Designing a nanobody against an SseB N-terminal domain protein

The target is an SseB N-terminal domain-containing protein from [Ruminococcus] lactaris: MADYEKAVKEGRLTLPSSDQCSKIAATTFTDAPDGILEIVIPANIIFIEEGTFADLKDVEWYETEPDNPVYVSRDGVLFSEQETCLFAFPAGRTGIYPIPENVVRLAKDAFSESRLFKVIGMKERGMEQTDLPDTLVVE

The starting binder is a nanobody: QVQLVESGGGLVQPGRSLRLSCAASGYISRGSQRAWYRQAPGKQRELVASITTESNIEYADSVKGRFTISRDNGKNTVYLQMNSLKPEDTAVYYCNVPTGDYWGQGTQVTVSS

Predicted structure:
């Protein structure tokens, strides 16, 4: 269970680090409050359903523990599949984001609720997602 | 609640440099965008530079190659290095955090012989 009281106070939510919890279901954040700015993924979490973070509209940074064998953070953007899949873009982030050249796939809802002005590399590489915000310029 | 305080403005001759600082109090995540705006008398406030990460930076065309934005998350501070200053750069410079719409009180930069 996520500790939302501490997370709202500190702005950071750390996912469970128990050996008995290695998977995160898409419904995990159904009741999450506003104001979570950072998500930390411990090394024991090796499976997160795609779209799990879709409704976390305030997140500005995803971080992973360095030994996580599946997920990695680059500049606060969450990647999987040896950095070839952009797993989750932090929706609370603004500005312009060029998708890294090695990315060949976007996870389900990776750019959901995005506050970006512009994303570069999605349309030109044929990786367009549906249901993107009207305010997002897709290139 | 976040408060932003700019410093480093002043009067300088054309061609010289200034470094502006914007210190923040309160919680700002390392993924939050930081920006510098400027406003000359009688003109609208305009974006000068913004930074989210060191690999995600934007500049106004009028300052590209002369100004550099950077941030130090450990000090909760963003900087604007202004080189090769021109009289056209004369303005009040404001720092801004778009998330939450926070603004500093501004620091005056005057470029004049």
């Amino acid at each position: 269970m996520a500790d939302y009281e501490k997370a709202v106070k500190e702005g950071r939510l750390t996912l469970p680090s128990s050996d008995q919890c290695s998977k995160i279901a898409a419904t995990t954040f159904t009741d999450a409050p506003d104001g979570i700015l950072e998500i930390v993924i411990p090394a024991n979490i090796i499976f997160i359903e795609e779209g799990t973070f879709a409704d976390l509209k305030d997140v500005e940074w995803y971080e992973t523990e360095p030994d996580n064998p599946v997920y990695v953070s680059r500049d606060g953007v969450l990647f999987s599949e040896q950095e070839t899949c952009l797993f989750a873009f932090p929706a609370g982030r603004t500005g312009i984001y060029p998708i890294p050249e090695n990315v060949v796939r976007l996870a389900k809802d990776a750019f959901s609720e995005s506050r970006l002005f512009k994303v570069i590399g999605m349309k030109e590489r044929g990786m367009e997602q549906t249901d993107l915000p009207d305010t997002l310029v897709v290139e | 609640q976040v408060q932003l305080v700019e410093s480093g403005g002043g009067l300088v001759q054309p061609g010289r440099s200034l470094r502006l600082s914007c210190a923040a109090s309160g919680y700002i995540s390392r993924g939050s965008q930081r920006a510098w705006y400027r406003q000359a008398p009688g003109k609208q406030r305009e974006l000068v530079a913004s930074i989210t990460t060191e690999s995600n930076i934007e500049y106004a065309d009028s300052v590209k190659g002369r100004f550099t934005i950077s941030r130090d998350n450990g000090k909760n501070t963003v900087y604007l290095q202004m080189n090769s200053l021109k009289p056209e750069d004369t303005a009040v410079y404001y720092c801004n955090v778009p998330t939450g719409d926070y603004w500093g009180q501004g620091t005056q930069v005057t470029v004049s012989s």

The target site combines strand residues E38, W61, E63 and I96 with loop residues G35, I36, L37, E60, D75, R93, T94 and G95. All substitutions are in the binder's CDR loops, and numbering runs sequentially along each chain. Every structure and outcome here is computed, not measured.

Q: Is Y27I/R30G/G31S predicted to weaken or strengthen the starting binder's association with the target?

A: To weaken it. CDR1 gives up an aromatic ring and a positive charge. Neither version docks convincingly, so contacts cannot explain the difference, and the starting design stays.

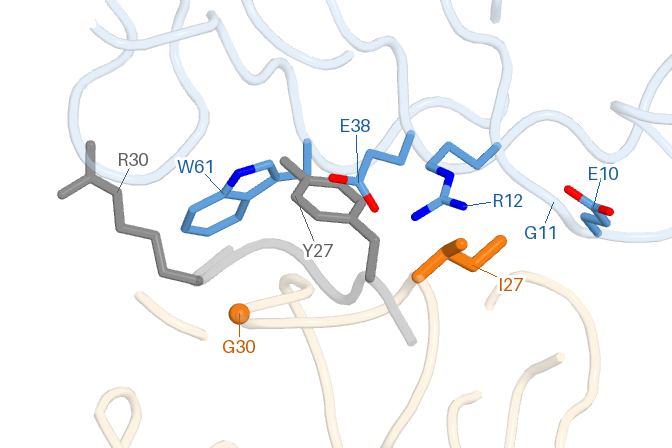
Y27I/R30G with target E10, R12, E38 and W61, the old binder overlaid on the new pose, with old side chains gray, new ones orange and target residues blue. Here and below, any dashes link polar atoms that lie close in one sampled model; a bond that most other predictions lack is treated as absent in the text.

Q: Would switching to S29V/T53H improve predicted binding?

A: No, it is a setback. CDR1 loses a hydroxyl and CDR2 gains an imidazole ring, but the binder still has no reliable placement from which to read a cause.

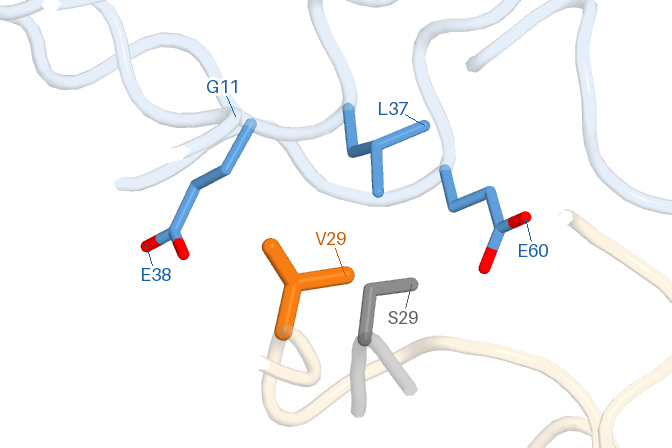
S29V with target G11, L37, E38 and E60.

Q: Does G31D/Q33H/T52V outperform the starting design in modelled binding?

A: No, it underperforms. With an acid and a histidine in CDR1 and a valine in CDR2, the docking remains uncertain, and no single substitution can be blamed.

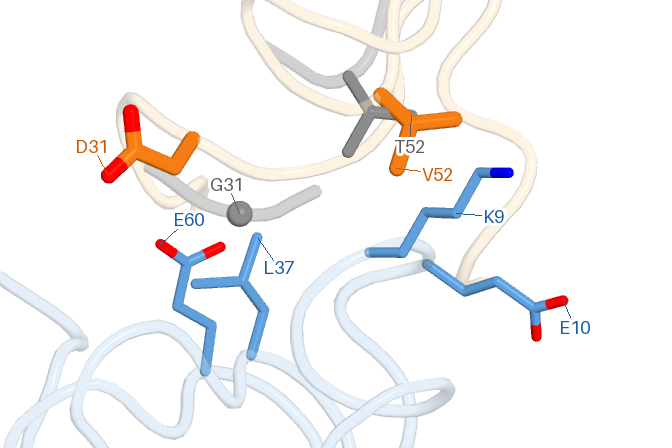
G31D/T52V with target K9, E10, L37 and E60, the old binder overlaid on the new pose.

Q: Is R30K/T53I expected to enhance or reduce affinity?

A: To enhance it. A credible pose now appears. In CDR1, K30 lies against target W61 and forms a salt bridge with target E63, while I53 in CDR2 packs against target D75. Lysine's long stem and charged tip plausibly suit an aromatic ring beside an acid, though the two substitutions share the credit. This becomes the best design so far.

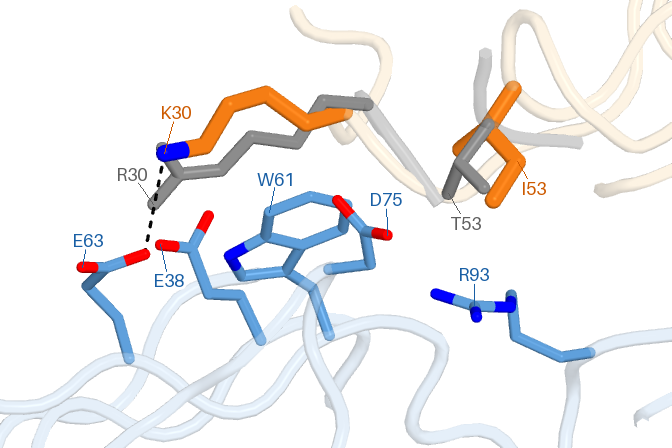
R30K/T53I with target E38, W61, E63, D75 and R93.

Q: Does K30R/T52Y/T99R weaken or strengthen the modelled association?

A: It weakens it and is dropped. Before, K30 engaged target W61 and E63, T52 grazed target R93 and T94, and T99 in CDR3 packed against target L37 and E60, hydrogen bonding to the latter. All three side chains grow and the pose becomes uncertain, possibly through crowding.

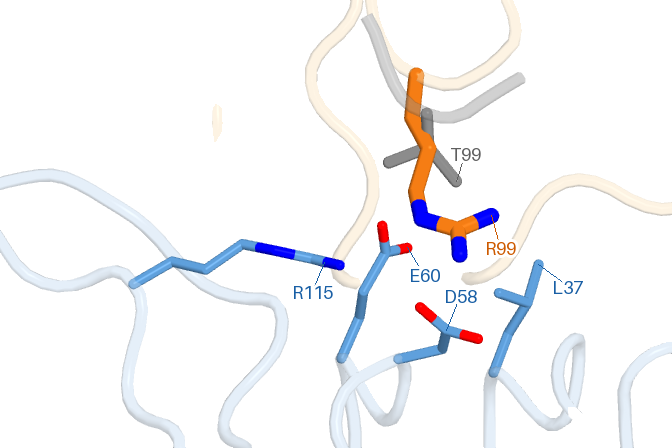
T99R with target L37, D58, E60 and R115.

Q: Would I53L/N56I be a predicted improvement on the best design so far?

A: No, it is a large setback. I53 rested on target D75 and N56 hydrogen bonded to the backbone of target T94, but the variant has no dependable pose. Isoleucine's side chain cannot make that bond, and leucine branches differently from isoleucine, so either change could matter.

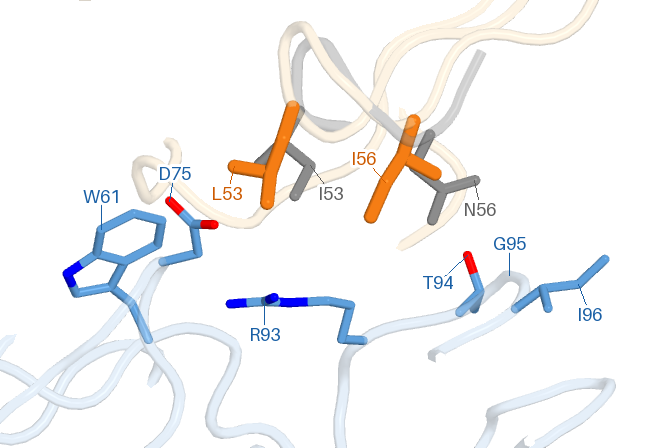
I53L/N56I with target W61, D75 and R93 through I96.

Q: Is K30R/T52Y/I53T predicted to outperform the best design so far?

A: No, it underperforms badly. The contacts of K30 with target W61 and E63, and of I53 with target D75, give way to uncertain docking. Tyrosine may be too bulky near target R93, but it has come with K30R both times, and here position 53 also shrinks.

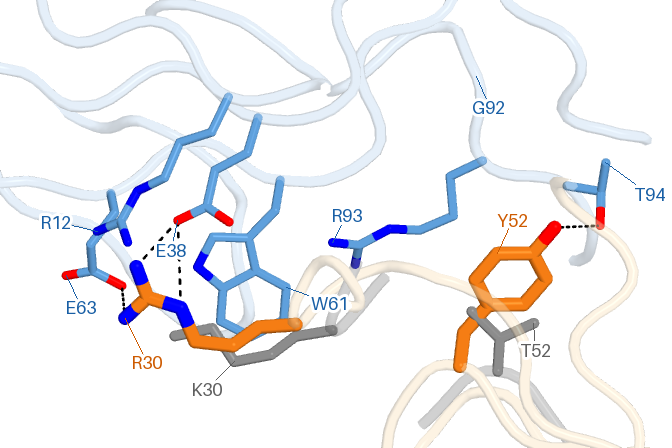
K30R/T52Y with target E38, W61, E63, R93 and T94.

Q: Is S32D/T99V expected to raise or lower affinity?

A: To lower it greatly, and the model no longer settles on a pose. Both original residues hydrogen bonded to target E60, with S32 in CDR1 using its backbone as well as its side chain. Aspartate would probably repel that glutamate, and valine keeps threonine's shape without its hydroxyl.

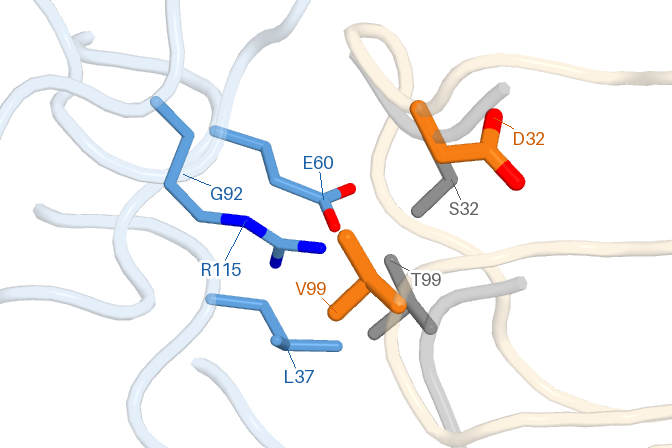
S32D/T99V with target L37, E60, G92 and R115.

Q: Is K30D/S32V predicted to loosen or tighten the association?

A: To loosen it sharply, leaving no trustworthy placement. An acid replaces the lysine that paired with target E63, and valine removes the hydroxyl that reached target E60. Both changes seem ill suited to an acidic surface.

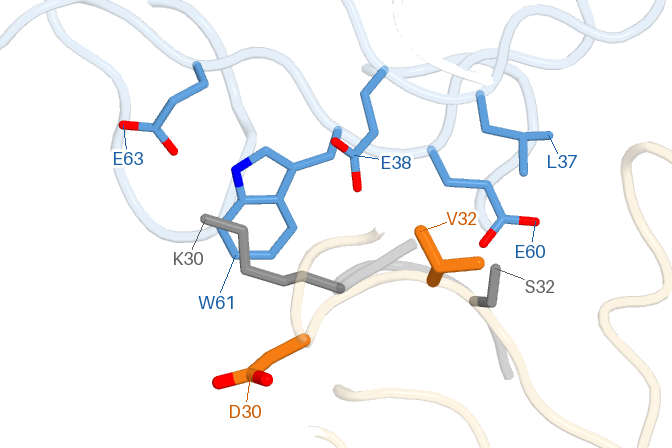
K30D/S32V with target L37, E38, E60, W61 and E63.

Q: Would adopting Y27W/I28V improve modelled binding?

A: Yes, it is an improvement. Y27 in CDR1 packed against target G11 and L37 and hydrogen bonded to target E38. W27 gives up that bond but spreads across target E10, G11, R12, L37 and E38. The broader packing may outweigh both this loss and that of the bond from binder S29 to target E60. Position 28 has no lasting contact either way, but could affect loop shape. Both substitutions carry forward.

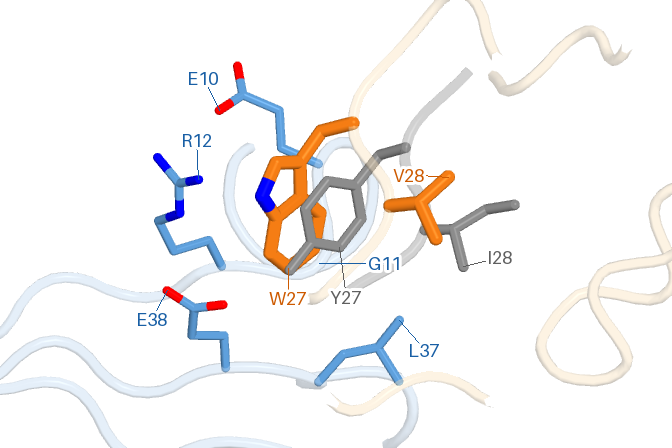
Y27W/I28V with target E10, G11, R12, L37 and E38.

Q: Does W27Y/K30R/N56D outperform this new design in predicted binding?

A: No, it underperforms and is set aside. Y27 covers less surface than tryptophan but regains its bond to target E38, as S29 does to target E60. R30 stays on target W61 and bridges to both E38 and E63. However, D56 loses asparagine's bond to the target T94 backbone, only brushing that loop, and T99 leaves target L37. These losses may outweigh the gains.

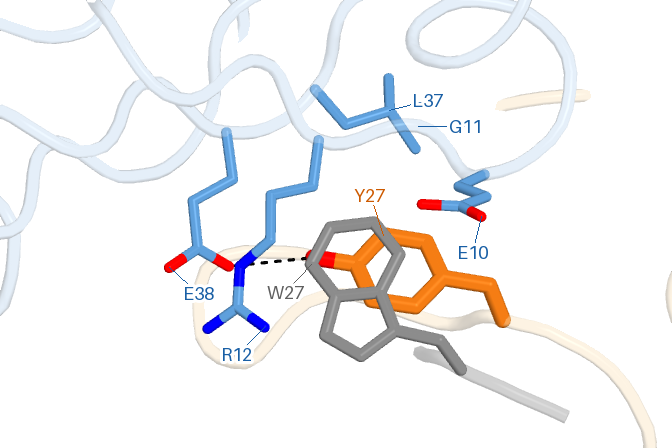
W27Y with target E10, G11, R12, L37 and E38.

Q: Is K30R/E54P/T99R expected to enhance or reduce affinity?

A: To reduce it, so W27 and K30 remain in the best design so far. R30 keeps lysine's contacts and adds a salt bridge and a backbone hydrogen bond to target E38. R99 packs as threonine did and forms salt bridges with target D58 and E60. Yet R30 nears target R12, and R99 nears target R115. Repulsion may offset the gains, or proline may strain CDR2, although position 54 makes no steady contact before or after.

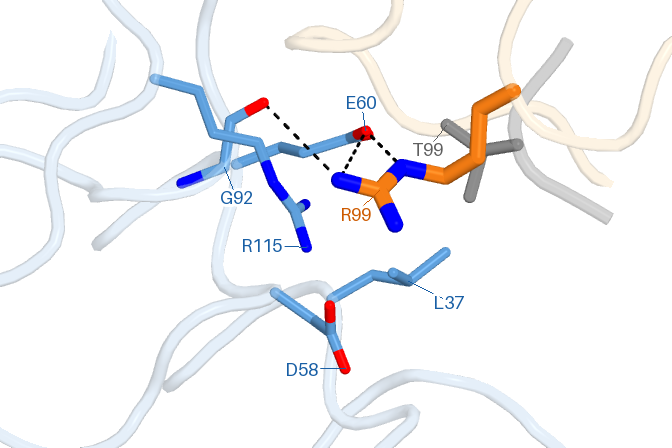
T99R with target L37, D58, E60, G92 and R115.

Q: Does S29N/S32E/N56G weaken or strengthen the computed association?

A: It weakens it greatly, and the docking becomes unreliable. S29 was only lightly touching the target, but S32 bonded to target E60 and N56 to the target T94 backbone. Glutamate at 32 probably sets acid against acid, while glycine at 56 has no side chain to offer.

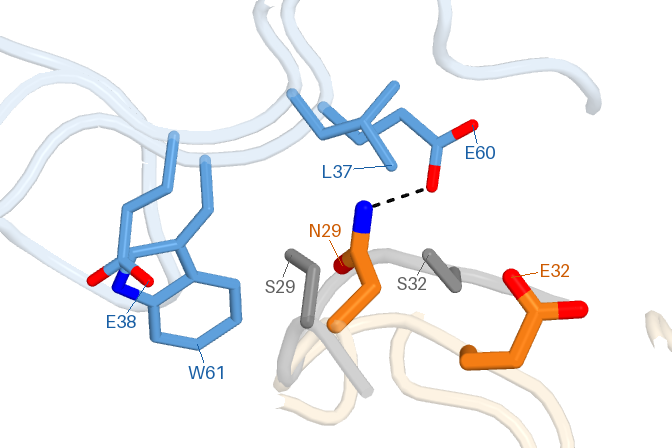
S29N/S32E with target L37, E38, E60 and W61.

Q: Would moving to G31Q/T99S improve predicted binding?

A: No, it is a setback. Q31 packs against target W61, which glycine only skimmed. S99 keeps the bond to target E60 but packs against target D58 and G92 instead of L37 and E60. The binder shifts, bringing I53 onto target E60 and R93 and pairing E54 with that arginine. Meanwhile K30 leaves target W61 and E63, and S32 loses its backbone bond to target E60. The new CDR2 contacts apparently do not replace the CDR1 anchors.

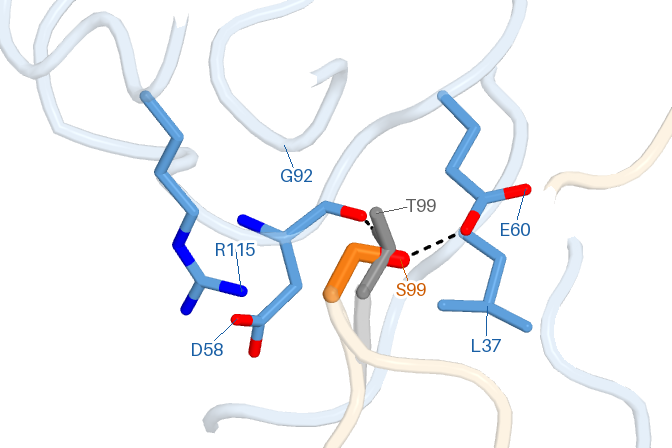
T99S with target L37, D58, E60, G92 and R115, the old binder overlaid on the new pose.

Q: Is W27Y/K30R/T99R modelled to outperform the best design so far?

A: Yes, it outperforms and takes over. Y27 packs against target E10, G11 and L37, a smaller patch than tryptophan covered. R30 keeps target W61 and E63 and adds E38, despite nearby R12. R99 stays on target L37 and turns threonine's hydrogen bond to target E60 into a salt bridge, this time without approaching R115. Binder S29 also bonds to target E60, and N56 to the target I96 backbone. Each of these substitutions appeared in a losing step, so the combination seems to matter.

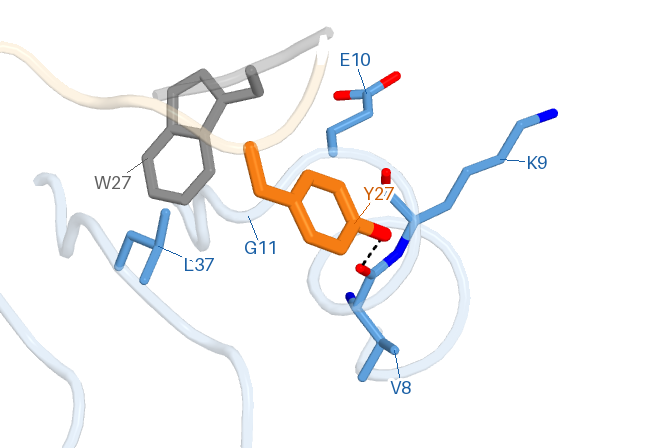
W27Y with target V8 through G11 and L37, the old binder overlaid on the new pose.

Q: Is Y27W/S32N/R99Y expected to raise or lower affinity?

A: To lower it greatly, with no convincing pose left. The variant replaces Y27, which lay on target E10, G11 and L37, along with two partners of target E60, S32 and R99. Tryptophan was accommodated earlier, so disrupting the bonds to that glutamate is the likelier cause.

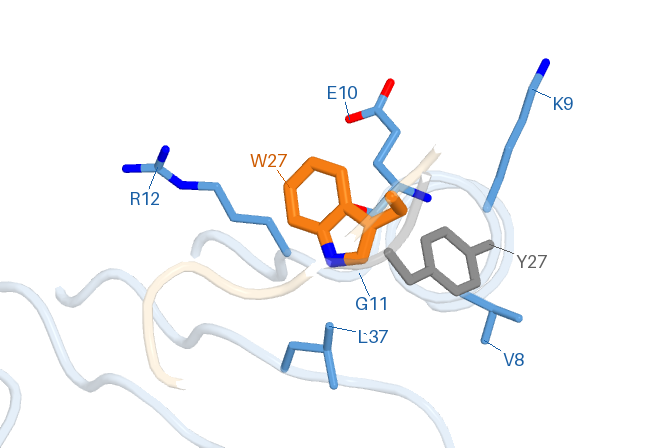
Y27W with target V8 through R12 and L37, the variant overlaid on the earlier pose.

Q: Is R34Y/T52V/N56D predicted to weaken or strengthen the association?

A: To strengthen it, and all three carry forward. V52 packs against target R93 as threonine did, and D56 bonds to the target I96 backbone as asparagine did. Position 34 in CDR1 has no steady contact with either side chain. The contacts do not explain the gain.

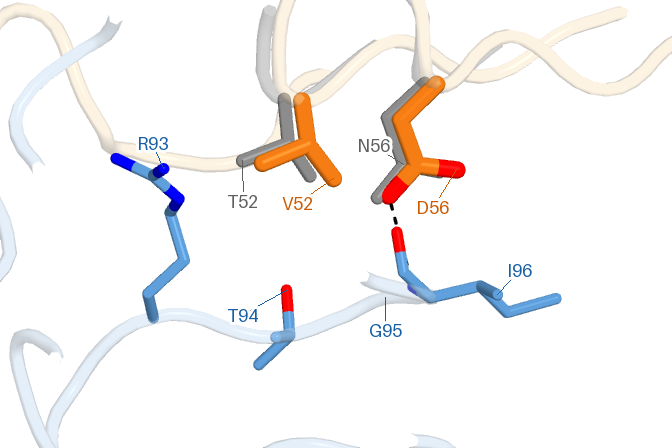
T52V/N56D with target R93, T94, G95 and I96.

Q: Would V28I/V52A/R99K be a predicted improvement on the best design so far?

A: No, it is a large setback, and the placement becomes uncertain. V28 grazed target L37, V52 packed against target R93, and R99 lay on target L37 and E60, with a salt bridge to the latter. Alanine offers less packing surface, and lysine keeps the charge without arginine's flat, multipoint bonding group. Either may contribute, as may the larger residue at 28.

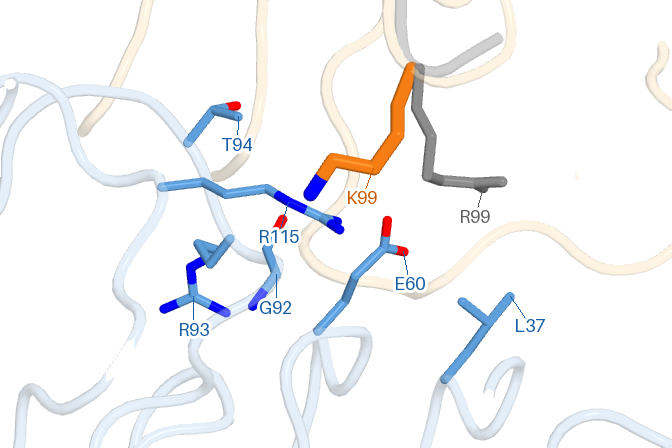
R99K with target L37, E60, R93 and R115, the variant overlaid on the earlier pose.

The best design overall carries I28V/R34Y/T52V/T53I/N56D/T99R relative to the start, with far better predicted binding and a confidently modelled interface: QVQLVESGGGLVQPGRSLRLSCAASGYVSRGSQYAWYRQAPGKQRELVASIVIESDIEYADSVKGRFTISRDNGKNTVYLQMNSLKPEDTAVYYCNVPRGDYWGQGTQVTVSS

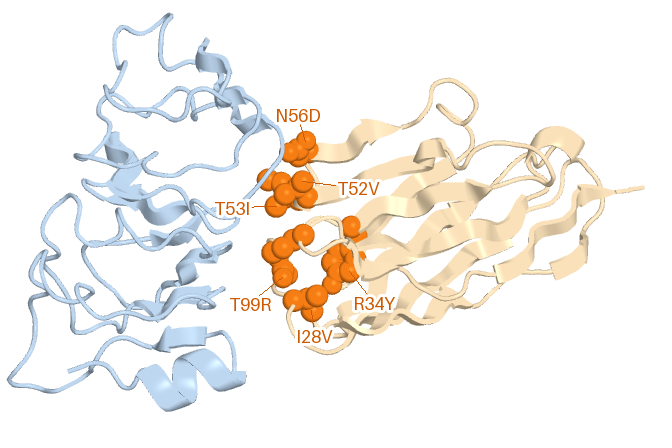
The final complex, with the target pale blue, the binder pale orange and side chains that differ from the start as orange spheres.

The predictions favor a binder that serves the target's acidic patch. Target E60 is central, taking hydrogen bonds from binder S29 and S32 and a salt bridge from R99, which also packs against target L37. Position 30 does best with a long, positive side chain that lies on target W61 and reaches E63, with arginine also reaching E38. Position 27 suits an aromatic ring against target L37, and the final tyrosine also bonds to the target G35 backbone.

Along the target's other loops, the models favor valine or threonine at binder position 52 against R93, isoleucine at 53 against D75, and asparagine or aspartate at 56 facing the backbone around T94 to I96. Binder Q33 adds a hydrogen bond to target T94.

The predictions disfavor replacing S32, putting an acid at 30, using tyrosine or alanine at 52, and removing the polar side chain at 56. At 99, only threonine and arginine appear in winning designs. Every step changed several residues, so these preferences are inferred from combinations.